Side-chain changes in a nanobody designed against the repressor AseR

The surface covered by this nanobody is largely helical and rich in lysine and arginine, with strands along one edge. It belongs to AseR, a helix-turn-helix transcriptional repressor from Thermodesulfobacteriota. No experiments were involved, and all structures and effects on binding are computational predictions.

Target sequence: MREFLAVMKALSDENRVKILKLLQGRSLCVCEIRVALHIAQPTVSKHMKILERAGLVRHVKDGLWVNYEIADGVSSPYAASLLGSLRHWLSDVPEIEALAKSLSGIDRREICKK

Starting nanobody: QVQLVESGGGLVQAGGSLRLSCAASGSTDDIFAMGWYRQAPGKQRELVAVIDYPDNPYYADSVEGRSTISSDNAKNTVYLQLSSLKPEDTAVYYCNALVDADLYSDDAIEYWGQGTQVTVSS

Modelled complex:
Amino acid sequence: MREFLAVMKALSDENRVKILKLLQGRSLCVCEIRVALHIAQPTVSKHMKILERAGLVRHVKDGLWVNYEIADGVSSPYAASLLGSLRHWLSDVPEIEALAKSLSGIDRREICKK
Amino acid sequence: QVQLVESGGGLVQAGGSLRLSCAASGSTDDIFAMGWYRQAPGKQRELVAVIDYPDNPYYADSVEGRSTISSDNAKNTVYLQLSSLKPEDTAVYYCNALVDADLYSDDAIEYWGQGTQVTVSS
């Protein structure tokens, strides 16, 4: 029960859903997500911690960069199922389409201090 | 609840170094950022450095190149190493932690330490 509720609670936030839709396109660092969502960087880090504890995302360090990606679903059957469904859900929502388009204008080297 | 205990402050000569420590205790699993702020007499509290989950440091311009923030997750402790200290770095340094208290908003609960005095003599 606890693992199931953790996934459901992690998905019950507009910004966390947007983060997952952004990550469907490619892996992103916190500062790229910050720019795409227009929220404070510590707030993004809060959301990423919640998502990772639920098994929905994972991070990989590459030097000074912390990159986030969609989890592979090995750790949670609930996360795996919902991540699969989310690939199809909400894709035609105007706000989500605009968000996906905004990624093409983001260059981490210009917006993220090393 | 979270309690923050600072240590490592004191008197140091200009050009010297100091290492501040902040140990967090209590309900620390929901901490997603910890940092250091400082307040000199007659000035507003200003950011010095922050470390975000999982290990992303950020620095204010005033200490860029002269400070390092790091964490020891096993000890729930954050460190601020200050080097090349100047008299203008004299201030009370405060540890801060941001805790996730509401899964359904961007809000956080802020916790603060009592502060530790750093005095840089010329």

Numbering is sequential along each chain and follows no antibody scheme. Initially, CDR1 meets target P42, K46, K49 and R53, CDR2 reaches from target Q41 to the strands, and CDR3 lies between target K46 and the N-terminal region. Each step changes the best nanobody so far, called the baseline.

The first step is D106->S in CDR3, and the modelled interface deteriorates. The aspartate hydrogen-bonds to target N15 and H47 and rests against T43. Serine may be too short to do the same, but the variant cannot be placed reliably on the target, so this is conjecture. D106 stays.

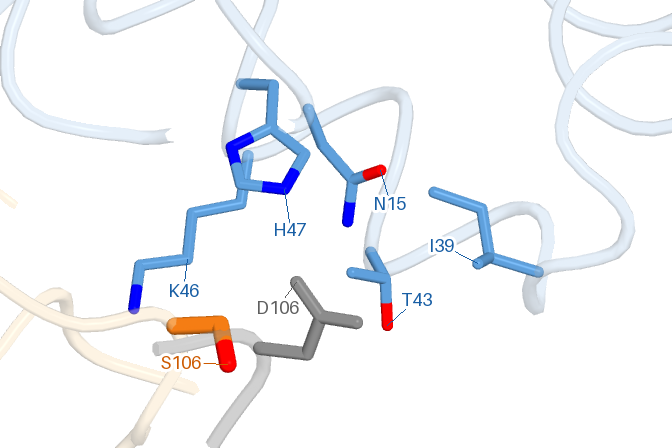
D106->S, with the old side chain in gray, the new one in orange, and target N15, I39, T43, K46 and H47 in blue. In every panel, a dashed line is a polar contact in that particular model; the text goes by what most predictions agree on, which may be fewer bonds.

D29->L, in CDR1, underperforms in silico and is dropped. The aspartate is linked to target K49 by a hydrogen bond involving the backbone. The leucine variant yields no trustworthy complex, so contacts cannot explain the result.

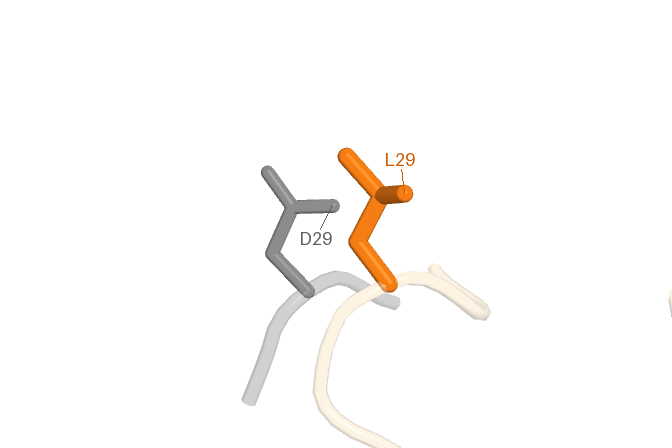
D29->L, with no target residue near enough to be drawn.

Pairing D52->G in CDR2 with Y104->F in CDR3 makes little difference in silico, and the baseline stands. Glycine gives up most of the contact with target S45, while the ring at 104 moves from target S12 to K9. Binder Y53 loses its hydrogen bond to target E52, perhaps offset by new packing of binder V50 and N56 against target P42 and V30, respectively.

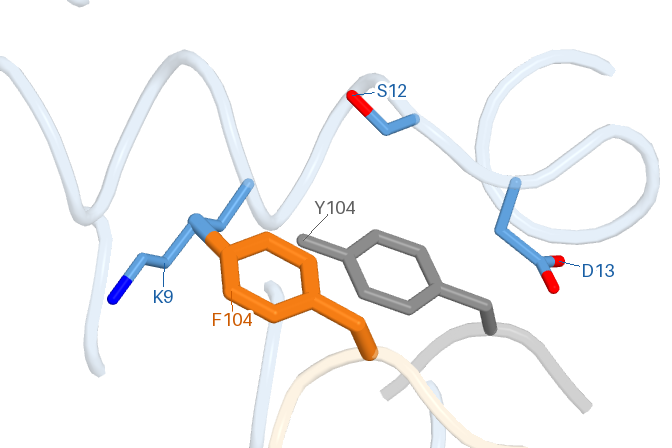
Y104->F beside target K9, S12 and D13.

With Y58->W in CDR2 and S105->N in CDR3, the modelled interface deteriorates. The tyrosine touches and hydrogen-bonds to target Q41, and the serine has a backbone hydrogen bond with target K46. The variant's placement is too uncertain to show what the larger residues do, and neither is kept.

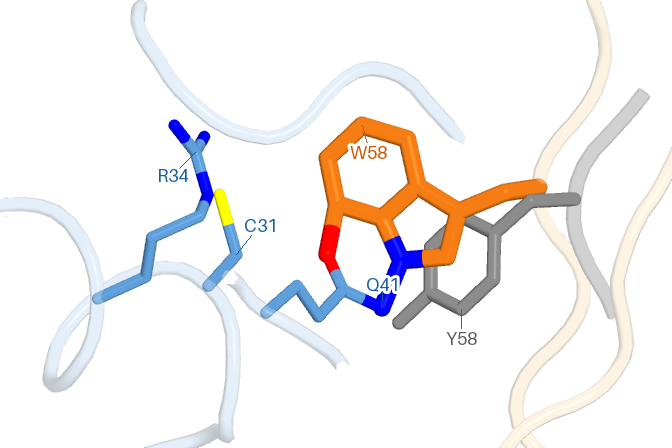
Y58->W beside target C31, R34 and Q41.

D100->L, in CDR3, outperforms the baseline in silico and is carried forward. Aspartate forms a salt bridge with target K46, whereas leucine lies against K46, K49 and I50. Lysine has a long hydrocarbon stem, so two lysines beside an isoleucine can plausibly offer a nonpolar patch despite their charge. The nanobody also shifts: its F32 trades target P42 for K49, its L103 reaches target R2 and A6, and its I31 and D102 lose backbone hydrogen bonds.

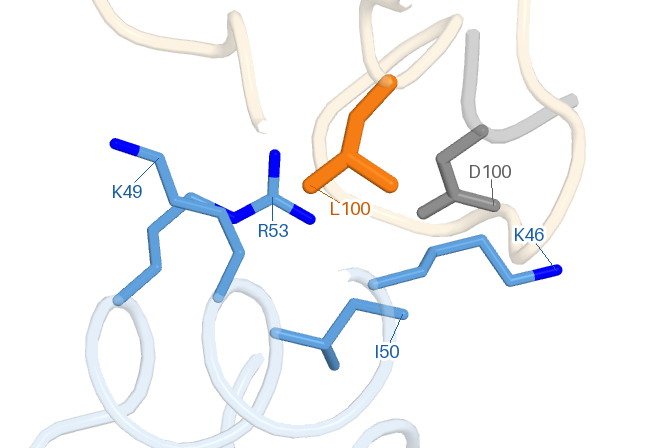
D100->L beside target K46, K49, I50 and R53.

The modelled interface improves when D52->N and Y58->D are made together in CDR2, and both enter the baseline. Position 52 exchanges hydrogen bonds to target Q41 and S45 for packing against Q41 and P42. Neither residue at 58 holds a lasting contact at this stage. Binder Y53 gains a backbone hydrogen bond with target S45 and binder P54 moves from target H59 to Y68, although binder D55 loses its salt bridge to target K61. The benefit cannot be assigned to either change alone.

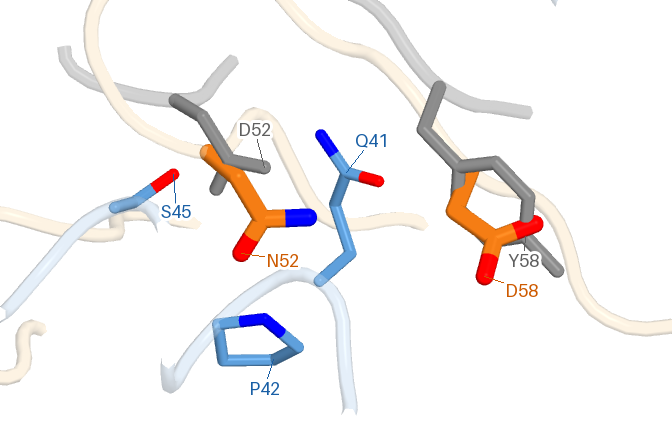
D52->N and Y58->D with target Q41, P42 and S45.

The reversal L100->D underperforms in silico by a wide margin, so leucine stays. The nanobody shifts again and the salt bridges to target K46 and K61 return, but position 100 no longer covers target K49 and I50. This suggests that nonpolar packing is worth more here than charge pairing.

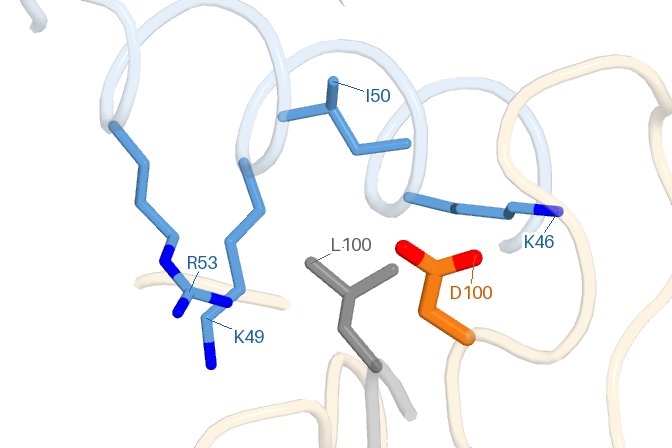
L100->D beside target K46, K49, I50 and R53.

D30->A, in CDR1, performs about as well as the baseline in silico and is not adopted. A salt bridge to target R53 gives way to a glancing contact, and binder L103 leaves target A6. The ion pair apparently contributes little, as is common where water competes for both charges.

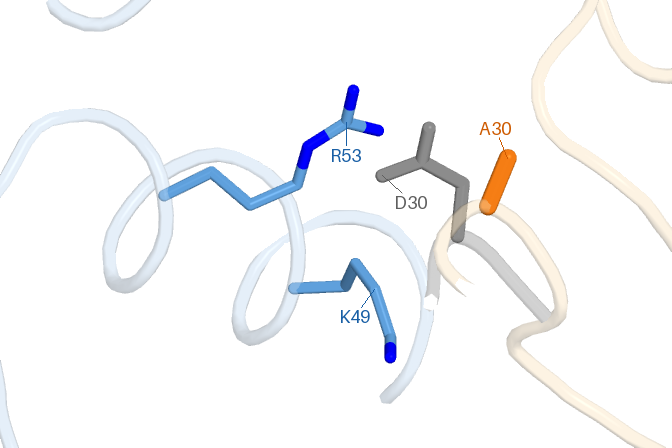
D30->A beside target K49 and R53.

Under Y53->I in CDR2 and D106->E in CDR3, the modelled interface deteriorates sharply, and both are discarded. Tyrosine lies against target K49 and makes hydrogen bonds with E52 and, through the backbone, S45; isoleucine only grazes target Y68. Binder D106 by now forms a salt bridge with target R16, close to the like-charged D13. Glutamate preserves this arrangement and adds packing against target R16 and I50. Losing the tyrosine therefore seems the likelier cause, though the step does not isolate it.

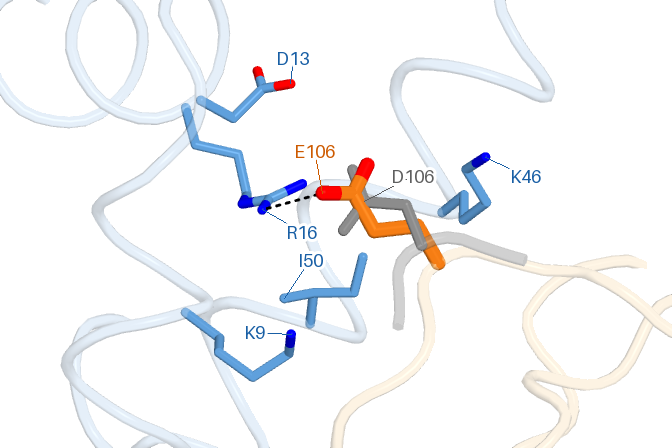
D106->E beside target K9, D13, R16, K46 and I50.

F32->W, in CDR1, strongly underperforms in silico. Phenylalanine sits against target S45 and K46, while tryptophan spreads over P42, K46 and K49, and binder N52 loses target Q41. The bigger ring may disturb the seating of CDR2, although the contacts do not account for so large a loss. F32 is retained.

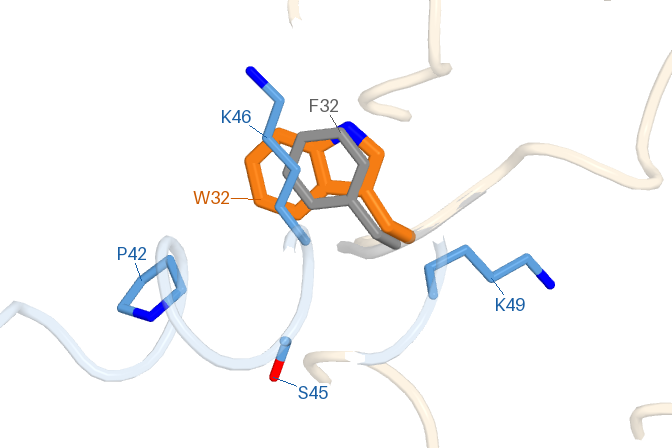
F32->W beside target P42, S45, K46 and K49.

After Y104->K in CDR3, the modelled interface deteriorates and the change is set aside. The tyrosine rests on R2 and L5 of the target's N-terminal helix, whereas lysine scarcely reaches L5 and K9. A flexible cation is probably a poor substitute for a ring on this already basic helix.

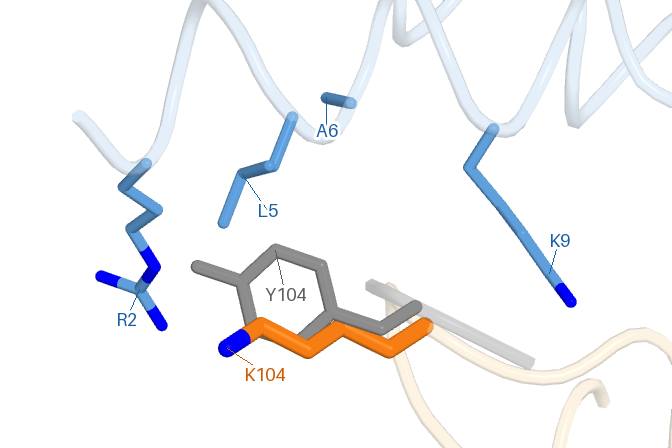
Y104->K beside target R2, L5, A6 and K9.

Y53->F, which removes only a hydroxyl from CDR2, underperforms in silico. The ring still meets target K49 and the backbone hydrogen bond with S45 survives, but the bond to target E52 disappears. New contacts elsewhere, with target V30 and K9, apparently fail to compensate, and tyrosine stays.

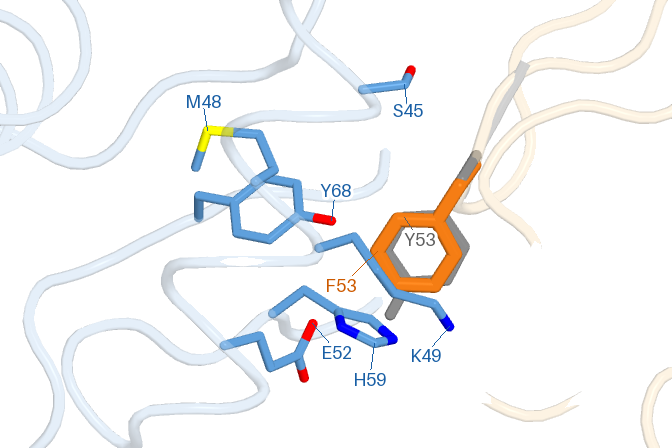
Y53->F beside target S45, M48, K49, E52, H59 and Y68.

Combining N56->D in CDR2 with Y104->F in CDR3 makes the modelled interface deteriorate, so neither is kept. Position 56 goes from touching target Q41 to hydrogen-bonding with it and forming a salt bridge with K114. Phenylalanine keeps target R2 and L5 and adds A6. These apparent gains leave the outcome unexplained.

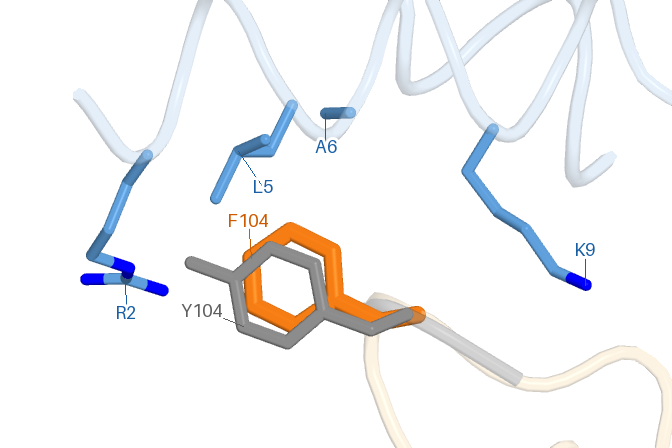
Y104->F beside target R2, L5, A6 and K9.

With P54->A in CDR2, the modelled interface improves, giving a new baseline. Proline lies on target V66 and Y68, while alanine meets H59, also in the strands. Binder N52 leaves target Q41 and P42 to hydrogen-bond with S45, binder Y53 loses its backbone bond to that serine, and binder F32 regains target K49. Removing the proline's constraint may let the loop settle more favorably.

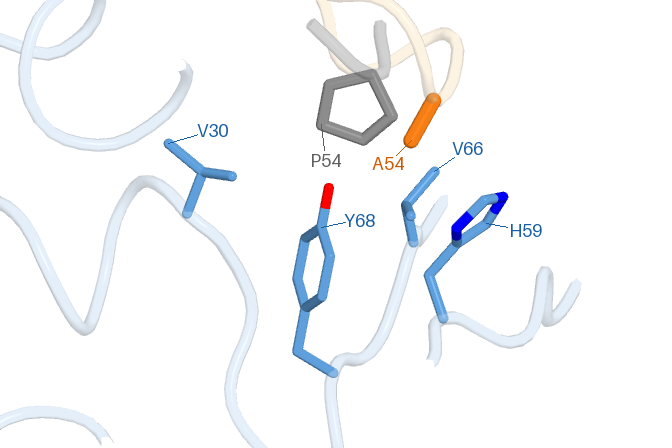
P54->A beside target V30, H59, V66 and Y68.

The pair Y59->E in CDR2 and L100->K in CDR3 underperforms badly in silico and is rejected. Glutamate loses the tyrosine's contact with target K114. Lysine touches target I50 but, unlike leucine, neither K46 nor K49, possibly because like charges repel. Either change could be responsible.

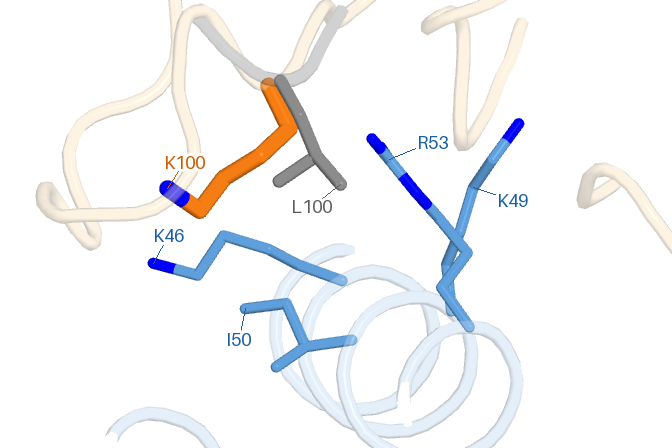
L100->K beside target K46, K49, I50 and R53.

When D29->I in CDR1 accompanies N52->L in CDR2, the modelled interface deteriorates greatly, and the baseline holds. Isoleucine preserves the backbone hydrogen bond with target K49, though it removes a negative charge near a basic surface. Leucine covers target Q41, P42 and S45 but lacks the asparagine's hydrogen bond to S45. The neighboring binder Y53 also loses hydrogen bonds to target Y68 and the backbone of M48 and K49. Disruption of this polar network is a plausible cause, but the two changes are not separated.

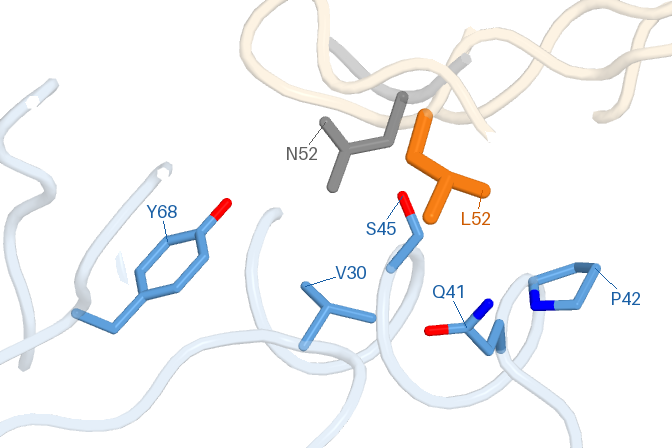
N52->L beside target V30, Q41, P42, S45 and Y68.

L98->V, in CDR3, underperforms in silico and is not kept. Leucine only brushes target P42, and the shorter valine has no persistent contact. So small a difference hardly explains the result; the leucine may help support the binder's own loops.

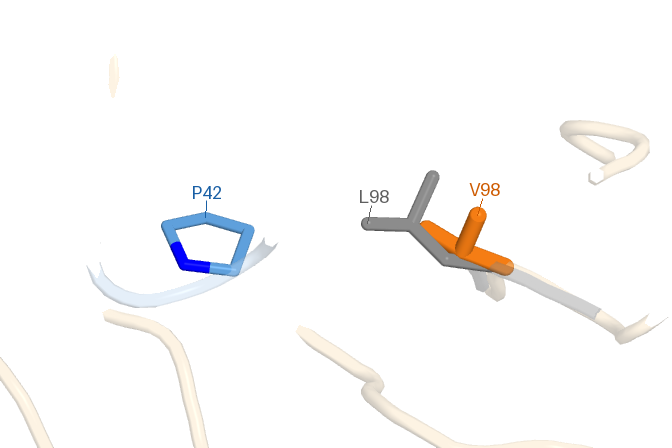
L98->V beside target P42.

Y53->F is now tried with A54 in place, and the modelled interface deteriorates. Both rings lie against target M48, K49 and Y68, but only tyrosine hydrogen-bonds to E52, Y68 and the backbone of M48 and K49. With the packing preserved, the loss points to the hydroxyl, and Y53 remains.

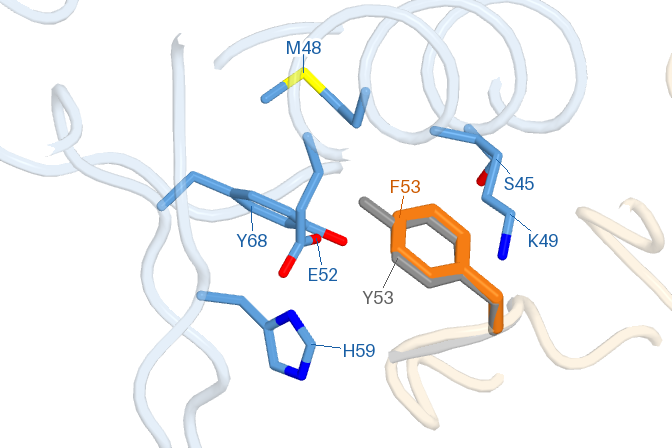
Y53->F with target S45, M48, K49, E52, H59 and Y68.

The best design carries D52->N, P54->A, Y58->D and D100->L. It far outperforms the starting nanobody in silico, although its interface is predicted with only moderate confidence.

Final nanobody: QVQLVESGGGLVQAGGSLRLSCAASGSTDDIFAMGWYRQAPGKQRELVAVINYADNPDYADSVEGRSTISSDNAKNTVYLQLSSLKPEDTAVYYCNALVLADLYSDDAIEYWGQGTQVTVSS

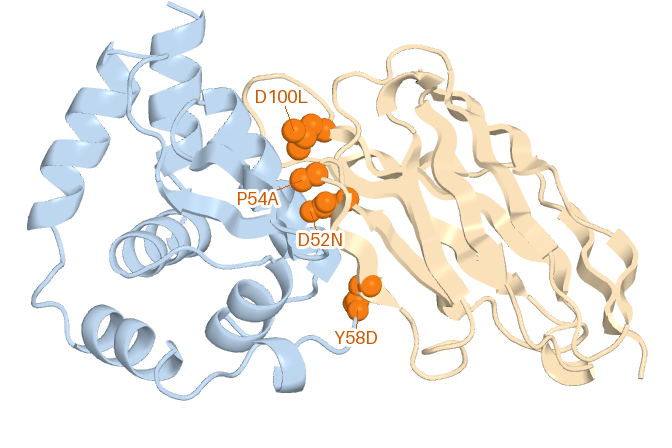
The whole final complex, with the target in pale blue, the binder in pale orange and the side chains that differ from the start as orange spheres.

On this basic surface, the predictions favor nonpolar packing and well-placed hydrogen bonds over simply adding salt bridges. The clearest preferences are for leucine at binder position 100, across target K46, K49 and I50, and tyrosine at 53, with its hydroxyl reaching target E52. Alanine is preferred to proline at 54, beside target H59. Phenylalanine suits position 32 against target S45, K46 and K49, and tyrosine suits 104 on the target's N-terminal helix. Binder N52 and D58 are supported only as a pair, finally bonding to target S45 and K114, respectively. The predictions also favor keeping binder D29, L98 and D106, whereas the salt bridge from D30 appears dispensable. They argue against charge at 100, a larger ring at 32, lysine at 104 and loss of the hydroxyl at 53.